# Reviewing a minibinder for a LysR substrate-binding domain

A phenylalanine on one of the target's strands marks this site, touching both a strand and a helix of the starting binder. The target was a LysR substrate-binding domain-containing protein from Enterobacteriaceae.

Target sequence: MPLIGGFQEAYPEIDLELDFSDRVVDVIDEGFDVVFRVGQLSDSRLTSRQVARINMQLVASPAYVAKNGLPDSVESLAHHHCIQYRYPTTGRLEAWPLPEEYRGSLSFSKRLVCNSADARLGLALQGHGIALMPDLLSAPYLASGDLVVVLGQSVQKEYQLHLLWPTNKHAMPRLREFVDYFHHHLS

Starting minibinder, 67 residues: SSSAGSLRLLIAPGPPEGLDDNFNFEEVAAAAGDDEEALAADDEEEMYRELARLVYIKVAELAGISQ

Co-folded model of the target and the binder:
């Protein structure tokens, strides 16, 4: 799908400076105009809007399922090829959002470990295993049928994406145009 | 009024569930020791960081910024 313009095309007089931080940041003290934040927040100094939901789901290709079967229980995941991520700070494997009674008791005998979400998505699409994916990445392939959800009733987790800004900047015209644009296009 | 000018945007993880922006993980971990709750908070921070990175890519795409 080609890019059909963007915020800069719609508002060419507004210059965007886009930064990323891998740490929690105090929005007011750092002088940012607006922050996208994953996770819940209650801070009366900030105005917030939820702009999207991010659903984490297990996915696999139809080719994988044809060869290996569709898992019919959480326990059966132990016998499937699981594509996982090792957290760089802790060295622990990503904890899949299993029902509480299975957490810590499920051992995967056939795992691939890959630290790139795009690479894990590609491995799942090529039929190499089951991966935990945010629908931000998997949705187009679920829609096309190139991926299917695995154990969708048992294994899922929702995260929320918020826009946050200092309440005293609410009247700034370019901030309002930005917020409205991204609310429309992300929701 | 004019909408011209610059906007400084940040994409960042939020604090773990139940903690605020002044969260200090080392301080929480030291108080809890090495129990399951401290390890769960550490893993939650890692997930938020990973999701924030993916959101950054999506936001840049929607803004029309080449990556």
């Amino acid at each position: 799908m080609p890019l059909i313009g963007g915020f800069q095309e719609a508002y060419p007089e507004i210059d965007l400076e886009l930064d990323f931080s891998d740490r929690v940041v105090d929005v007011i003290d750092e002088g940012f105009d607006v922050v996208f934040r994953v996770g819940q927040l209650s801070d009366s100094r900030l105005t917030s809007r939820q702009v999207a939901r991010i659903n984490m789901q297990l996915v696999a290709s139809p080719a994988y399922v044809a060869k290996n079967g569709l898992p019919d229980s959480v326990e059966s995941l132990a016998h499937h090829h699981c594509i996982q991520y090792r957290y760089p700070t802790t060295g622990r494997l990503e904890a899949w959002p299993l029902p509480e009674e299975y957490r810590g008791s499920l051992s995967f005998s056939k795992r691939l470990v890959c630290n790139s979400a795009d690479a894990r998505l590609g491995l799942a699409l090529q039929g190499h295993g089951i991966a935990l994916m945010p629908d931000l990445l998997s949705a187009p392939y679920l829609a096309s049928g190139d991926l299917v959800v695995v154990l969708g009733q048992s294994v899922q987790k929702e995260y929320q994406l918020h826009l946050l800004w200092p309440t005293n900047k609410h009247a700034m015209p370019r901030l309002r145009e930005f917020v409205d644009y991204f609310h429309h296009h992300l929701s | 009024s004019s909408s011209a000018g610059s906007l400084r945007l940040l994409i960042a993880p939020g604090p773990p569930e139940g903690l605020d922006d002044n969260f200090n993980f080392e301080e929480v971990a030291a108080a809890a020791g090495d129990d399951e709750e401290a390890l769960a908070a550490d893993d939650e921070e890692e997930m938020y960081r990973e999701l924030a990175r993916l959101v950054y890519i999506k936001v840049a795409e929607l803004a029309g910024i080449s990556q």

The binder's strand paired with target strands on both sides, one carrying that phenylalanine, Phe20, and the other Phe36. Its second helix covered the adjoining surface. All structures and substitution effects were inferred from computer predictions, and none was measured. Below, substituted residues belong to the binder, and the partners they touch belong to the target.

## 1. Leu10Ala

Leu10, in the binder's strand, touched the target's Asp19, Phe20, Ser21, Val25, Phe32 and Val35. After Leu10Ala, predicted affinity was higher, and this mutant became the running best. Alanine kept only the Phe32 contact and the backbone hydrogen bonds to Val34 and Phe36, while binder Ala12 reached Val25. A smaller side chain may have let the strand settle more comfortably.

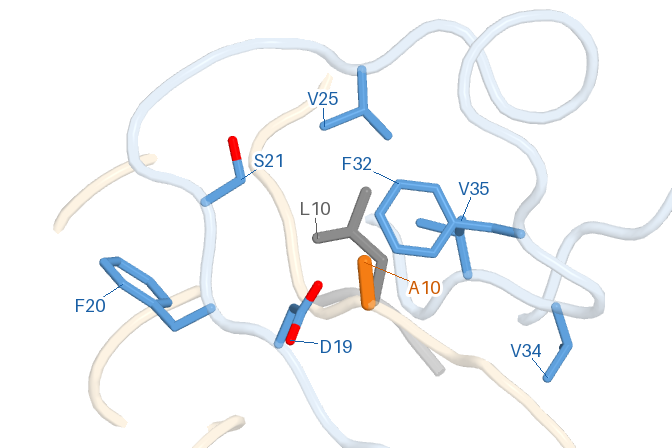
Leu10Ala, with the old side chain gray, the new one orange, and target residues including Phe20, Val25 and Phe32 blue. In every panel, a dashed line is a polar contact in that particular model; the text follows the consensus of the predictions, so the two can differ.

## 2. Ile11Tyr

Ile11, next along the strand, rested against the target's Leu18 and Phe36. The Ile11Tyr change badly hurt predicted binding. The mutant could not be placed reliably, perhaps because the ring was too bulky to fit between the target strands.

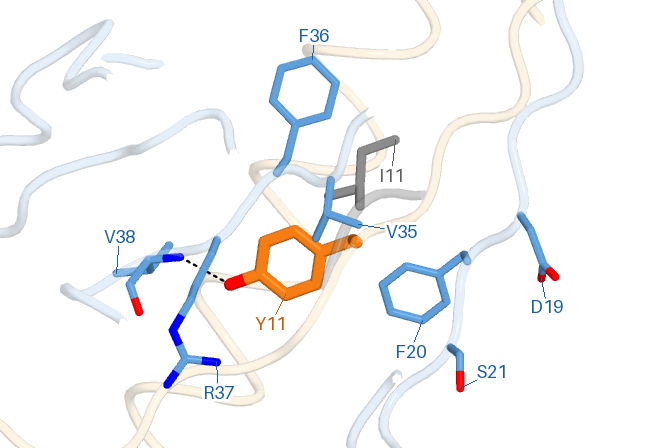
Ile11Tyr among target residues including Phe20, Phe36 and Val38.

## 3. Ile11Val + Tyr56Glu

The binder was changed at Ile11 and at Tyr56, a helix residue lying over the target's Leu18, Asp19 and Phe20. What followed for modelled binding was essentially no net effect, and the running best stayed. Valine preserved the strand pairing and touched Phe20 and Phe36, while glutamate retained only Phe20. The tyrosine ring seemed dispensable here, although opposing effects could have cancelled.

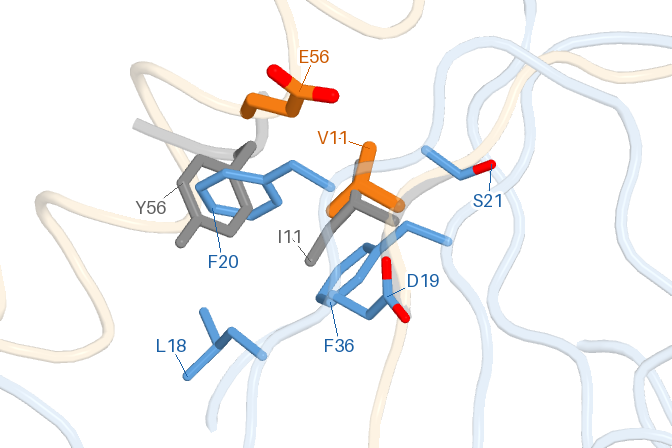
Ile11Val + Tyr56Glu beside target Leu18, Phe20 and Phe36.

## 4. Ala10Leu + Arg49Met

Ala10 touched the target's Phe32, and Arg49, in the second helix, hydrogen-bonded to the backbone of Asp22. With both substitutions in place, the binder was predicted to underperform the running best. Leucine recovered most of its earlier contacts, and methionine met Asp22 without the hydrogen bond. The result agreed with a preference for alanine at position 10, though losing arginine may have contributed.

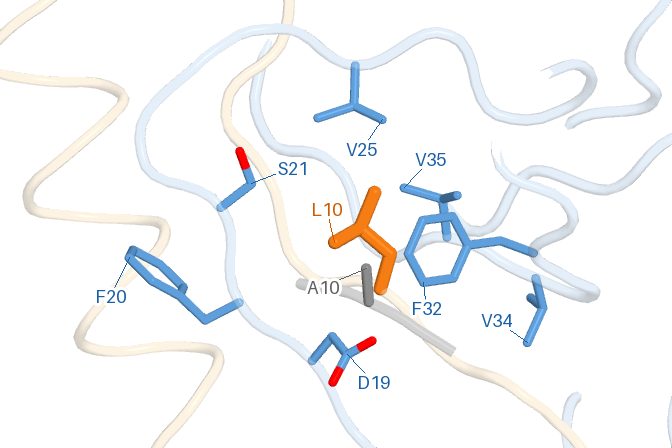
Ala10Leu near target Phe20, Val25, Phe32 and Val35.

## 5. Ser1Met

Ser1, at the binder's amino terminus, only grazed the target's Pro173. In silico, Ser1Met left affinity about the same, and it was not kept. Methionine found no lasting partner, probably because this end lay at the margin of the site.

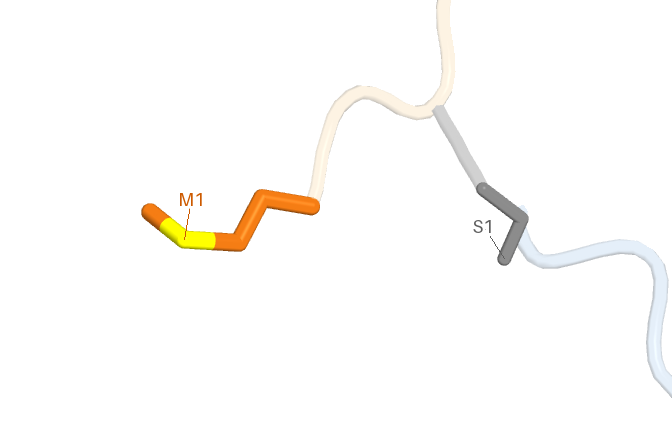
Ser1Met, with the old binder laid onto the new pose and no target residue close enough to draw.

## 6. Phe25Tyr + Tyr56Arg

Phe25, in the first helix, brushed the target's Thr89, while Tyr56 covered Leu18, Asp19 and Phe20. This mutant's predicted affinity decreased. Tyr25 made no consistent contact, and Arg56 kept Phe20 but traded its other partners for a salt bridge to Asp22. The new charge pair apparently did not offset the losses, for which either substitution could have been responsible.

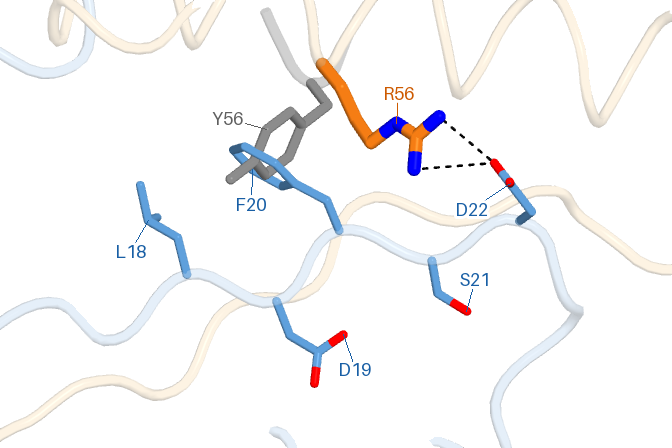
Tyr56Arg beside target Leu18, Phe20 and Asp22.

## 7. Ala52Gly + Ala63Val

In the second helix, Ala52 lightly touched the target's Phe20 and Val38, and Ala63 shared a backbone hydrogen bond with Gln8. After these substitutions, computed affinity was far lower, and the binder's position was uncertain. Glycine and branched valine both favor helices less than alanine does, so either might have unsettled this one.

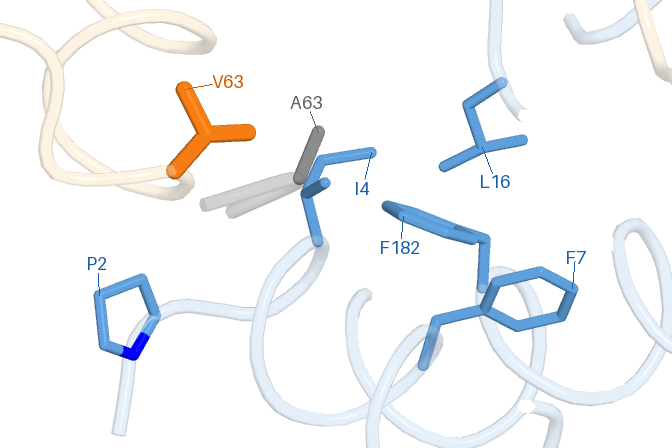
Ala63Val near target Ile4, Phe7, Leu16 and Phe182.

## 8. Leu7Ser

Leu7, on the strand, nestled among the target's Ile14, Leu16, Asp33, Arg174, Leu175 and Phe178. The Leu7Ser change severely hurt predicted binding, leaving no trustworthy arrangement of the complex. A small, polar serine probably could not fill this largely hydrophobic pocket.

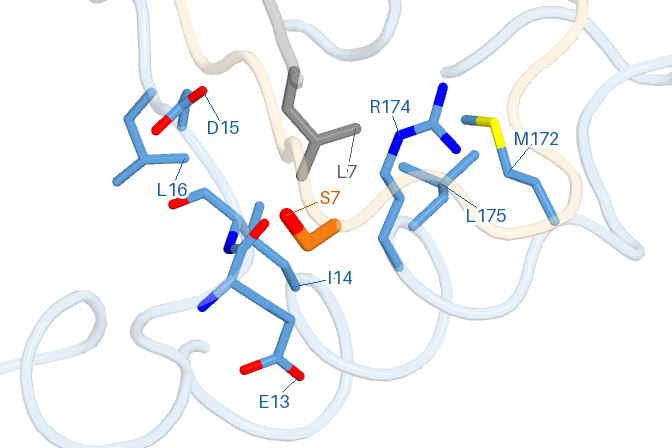
Leu7Ser laid onto the earlier design's pose, near target Ile14, Leu16 and Leu175.

## 9. Glu45Phe

The binder was changed by Glu45Phe, at a second-helix position that had no regular target partner. What followed was a large predicted enhancement of binding, making this the running best. The ring lay against the target's Arg23 and Val24, and binder Arg49 gained a salt bridge to Asp22. Covering the valine and the arginine's hydrocarbon stem likely added useful nonpolar contact.

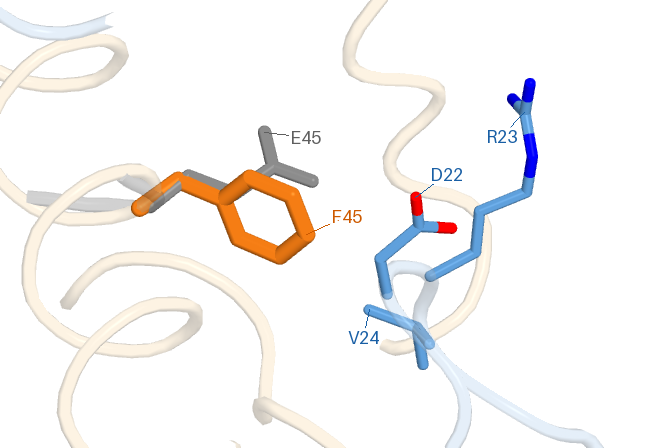
Glu45Phe beside target Asp22, Arg23 and Val24.

## 10. Ser6Arg + Phe45Glu

Ser6, on the strand, skimmed the target's Asp15 and Asp33, while Phe45 covered Arg23 and Val24. With both replaced, the binder fell far below the running best in predicted binding. Arg6 touched Asp15 and formed a salt bridge with Glu17, but Glu45 had no settled partner. Given the previous mutant, removal of the ring was the likeliest cause.

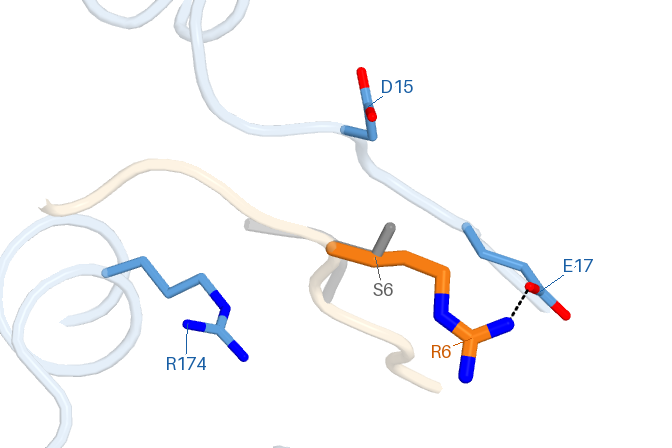
Ser6Arg with target Asp15, Glu17 and Arg174.

## 11. Asp42Gln + Arg53Tyr

Along the second helix, Asp42 scarcely reached the target's Thr90, and Arg53 leaned on Phe20. In silico, the pair made little difference to affinity and was dropped. Glutamine settled against Thr90 and tyrosine stayed on Phe20, while nearby packing against Arg92 was lost. These gains and losses may have balanced.

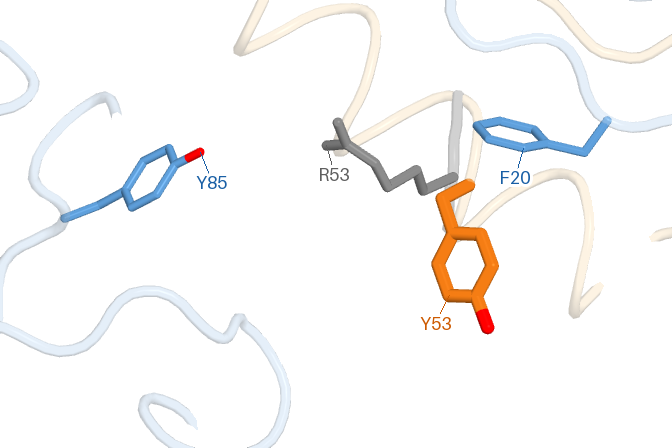
Arg53Tyr with target Phe20 and Tyr85.

## 12. Pro15Leu

Pro15, in the loop after the strand, touched the target's Val24. The Pro15Leu mutant's modelled affinity decreased. Leucine kept Val24 and added Leu41, but binder Asp21 lost its links to Val24, Arg37 and Ser42. Proline's rigidity may have held the loop in a shape that supported them.

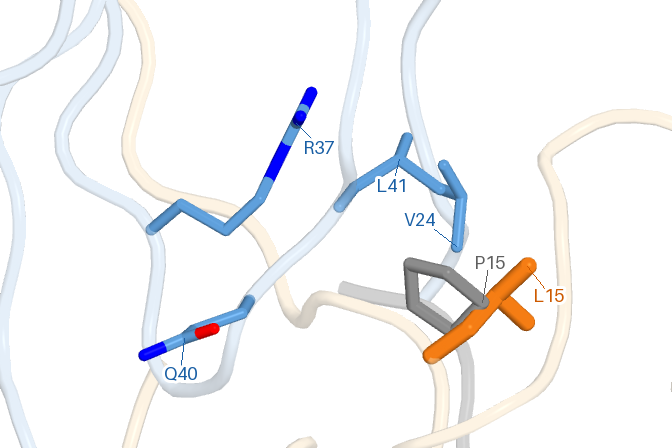
Pro15Leu near target Val24, Arg37, Gln40 and Leu41.

## 13. Ile11Val

Ile11 still contacted the target's Leu18 and Phe36. After Ile11Val alone, predicted affinity was about the same, so isoleucine stayed. Valine gave up Leu18 but retained Phe36 and the backbone bonds to Asp19 and Ser21, suggesting that a smaller branched residue sufficed.

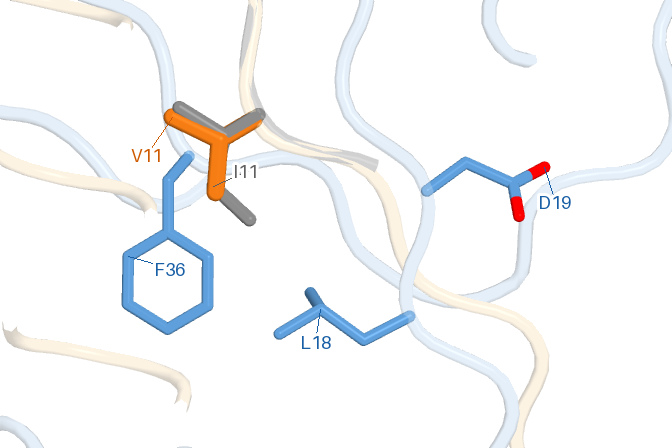
Ile11Val with target Leu18, Asp19 and Phe36.

## 14. Arg8Ser

Arg8, on the strand, formed salt bridges with the target's Glu17 and Asp19, lay against Phe32 and hydrogen-bonded to Glu30. The Arg8Ser change was roughly neutral for predicted binding and was not retained. Serine lost those contacts, but its backbone bonded to Asp33 and Val34. Strand pairing appeared to matter more here than charge.

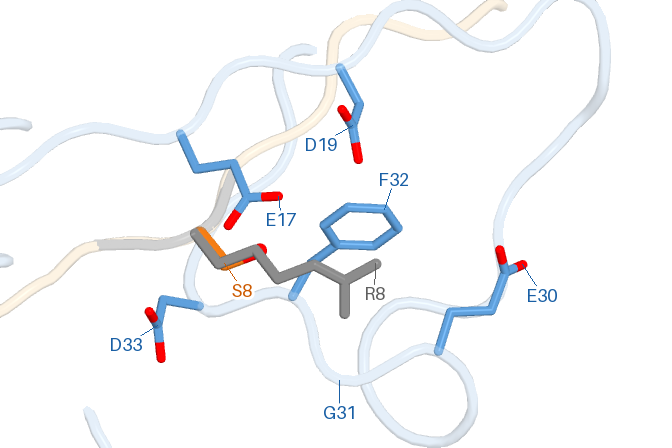
Arg8Ser near target Glu17, Asp19, Glu30 and Phe32.

## 15. Leu19Thr

The binder was changed by Leu19Thr, in a loop where its backbone hydrogen-bonded to the target's Gln40. No clear effect on computed binding followed, and the running best stood. Threonine had no persistent contact, while binder Pro15 reached Arg37. The Gln40 bond was probably of little importance.

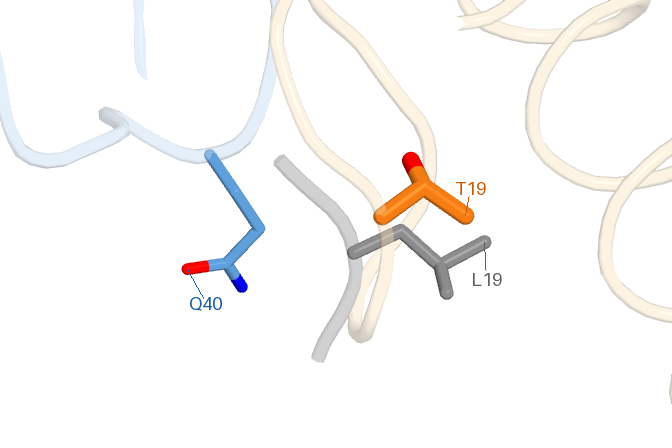
Leu19Thr beside target Gln40.

## 16. Ile11Thr + Asp42Leu

Ile11 sat against the target's Leu18 and Phe36, and Asp42 made only glancing contact with Thr90. With both substitutions in place, the binder was predicted to outperform the running best, and replaced it. Threonine preserved the strand pairing and the Phe36 contact, and leucine rested on Thr90. Threonine's valine-like shape and leucine's nonpolar surface plausibly suited these spots, but neither was tested alone.

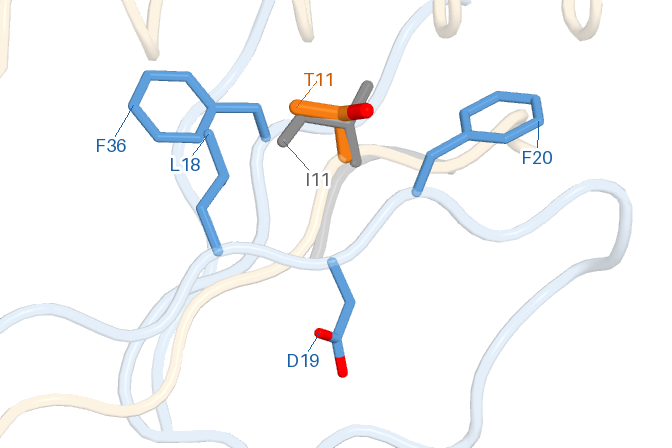
Ile11Thr with target Leu18, Asp19, Phe20 and Phe36.

## 17. Glu50Tyr + Tyr56Met

In the second helix, Glu50 just reached the target's Tyr85, and Tyr56 spanned Leu18, Asp19 and Phe20. In silico, these substitutions left affinity essentially unaltered and were not carried forward. Methionine kept the old tyrosine's partners, so it may have been an adequate replacement. Tyr50 met Ala117 and Pro134, and the contacts did not explain why no gain followed.

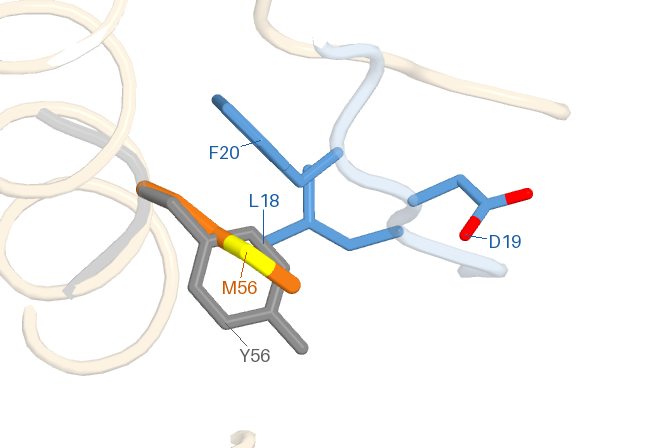
Tyr56Met beside target Leu18, Asp19 and Phe20.

## 18. Pro13Ile + Leu62Phe

Pro13 ended the strand against the target's Asp22 and Arg23, while Leu62, late in the second helix, touched Leu3, Phe182 and Leu186. This mutant's predicted affinity decreased sharply. Isoleucine lost Arg23. Phenylalanine kept Phe182 but shifted toward Pro2, Tyr181 and His185, losing a backbone bond to Phe7. Extra bulk on the helix, a loosened strand end, or both could have been responsible.

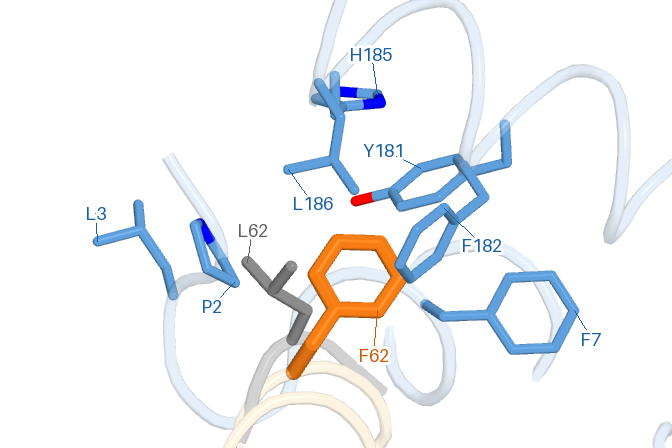
Leu62Phe among target residues including Leu3, Phe7, Tyr181 and Phe182.

## What the target wants from a binder

The best design overall was mutant 16, carrying Leu10Ala + Ile11Thr + Asp42Leu + Glu45Phe. Its predicted binding was far better than that of the start, and its interface was modelled with confidence.

Final sequence: SSSAGSLRLATAPGPPEGLDDNFNFEEVAAAAGDDEEALAALDEFEMYRELARLVYIKVAELAGISQ

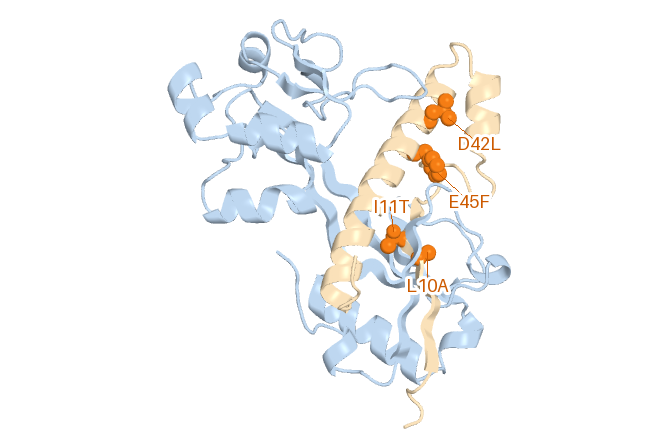
The final complex, with the target pale blue, the binder pale orange and side chains that differ from the start as orange spheres.

The predictions favored a binder strand paired through its backbone on both sides. On that strand they favored hydrophobic Leu7 in the pocket by the target's Leu175 and Phe178, small alanine at position 10, and a compact branched residue at 11. On the second helix, the clearest gain came from Phe45 against the target's Arg23 and Val24, while Leu42 was favored in company with Thr11. Binder Arg8 was replaceable, as was Tyr56 in some combinations, and an added salt bridge did not guarantee improvement.

The predictions argued against serine at binder position 7, leucine at 10, tyrosine at 11, glutamate at 45 and replacing Pro15 with leucine. They also supported keeping Pro13, Ala52, Leu62 and Ala63, although that evidence came only from paired substitutions.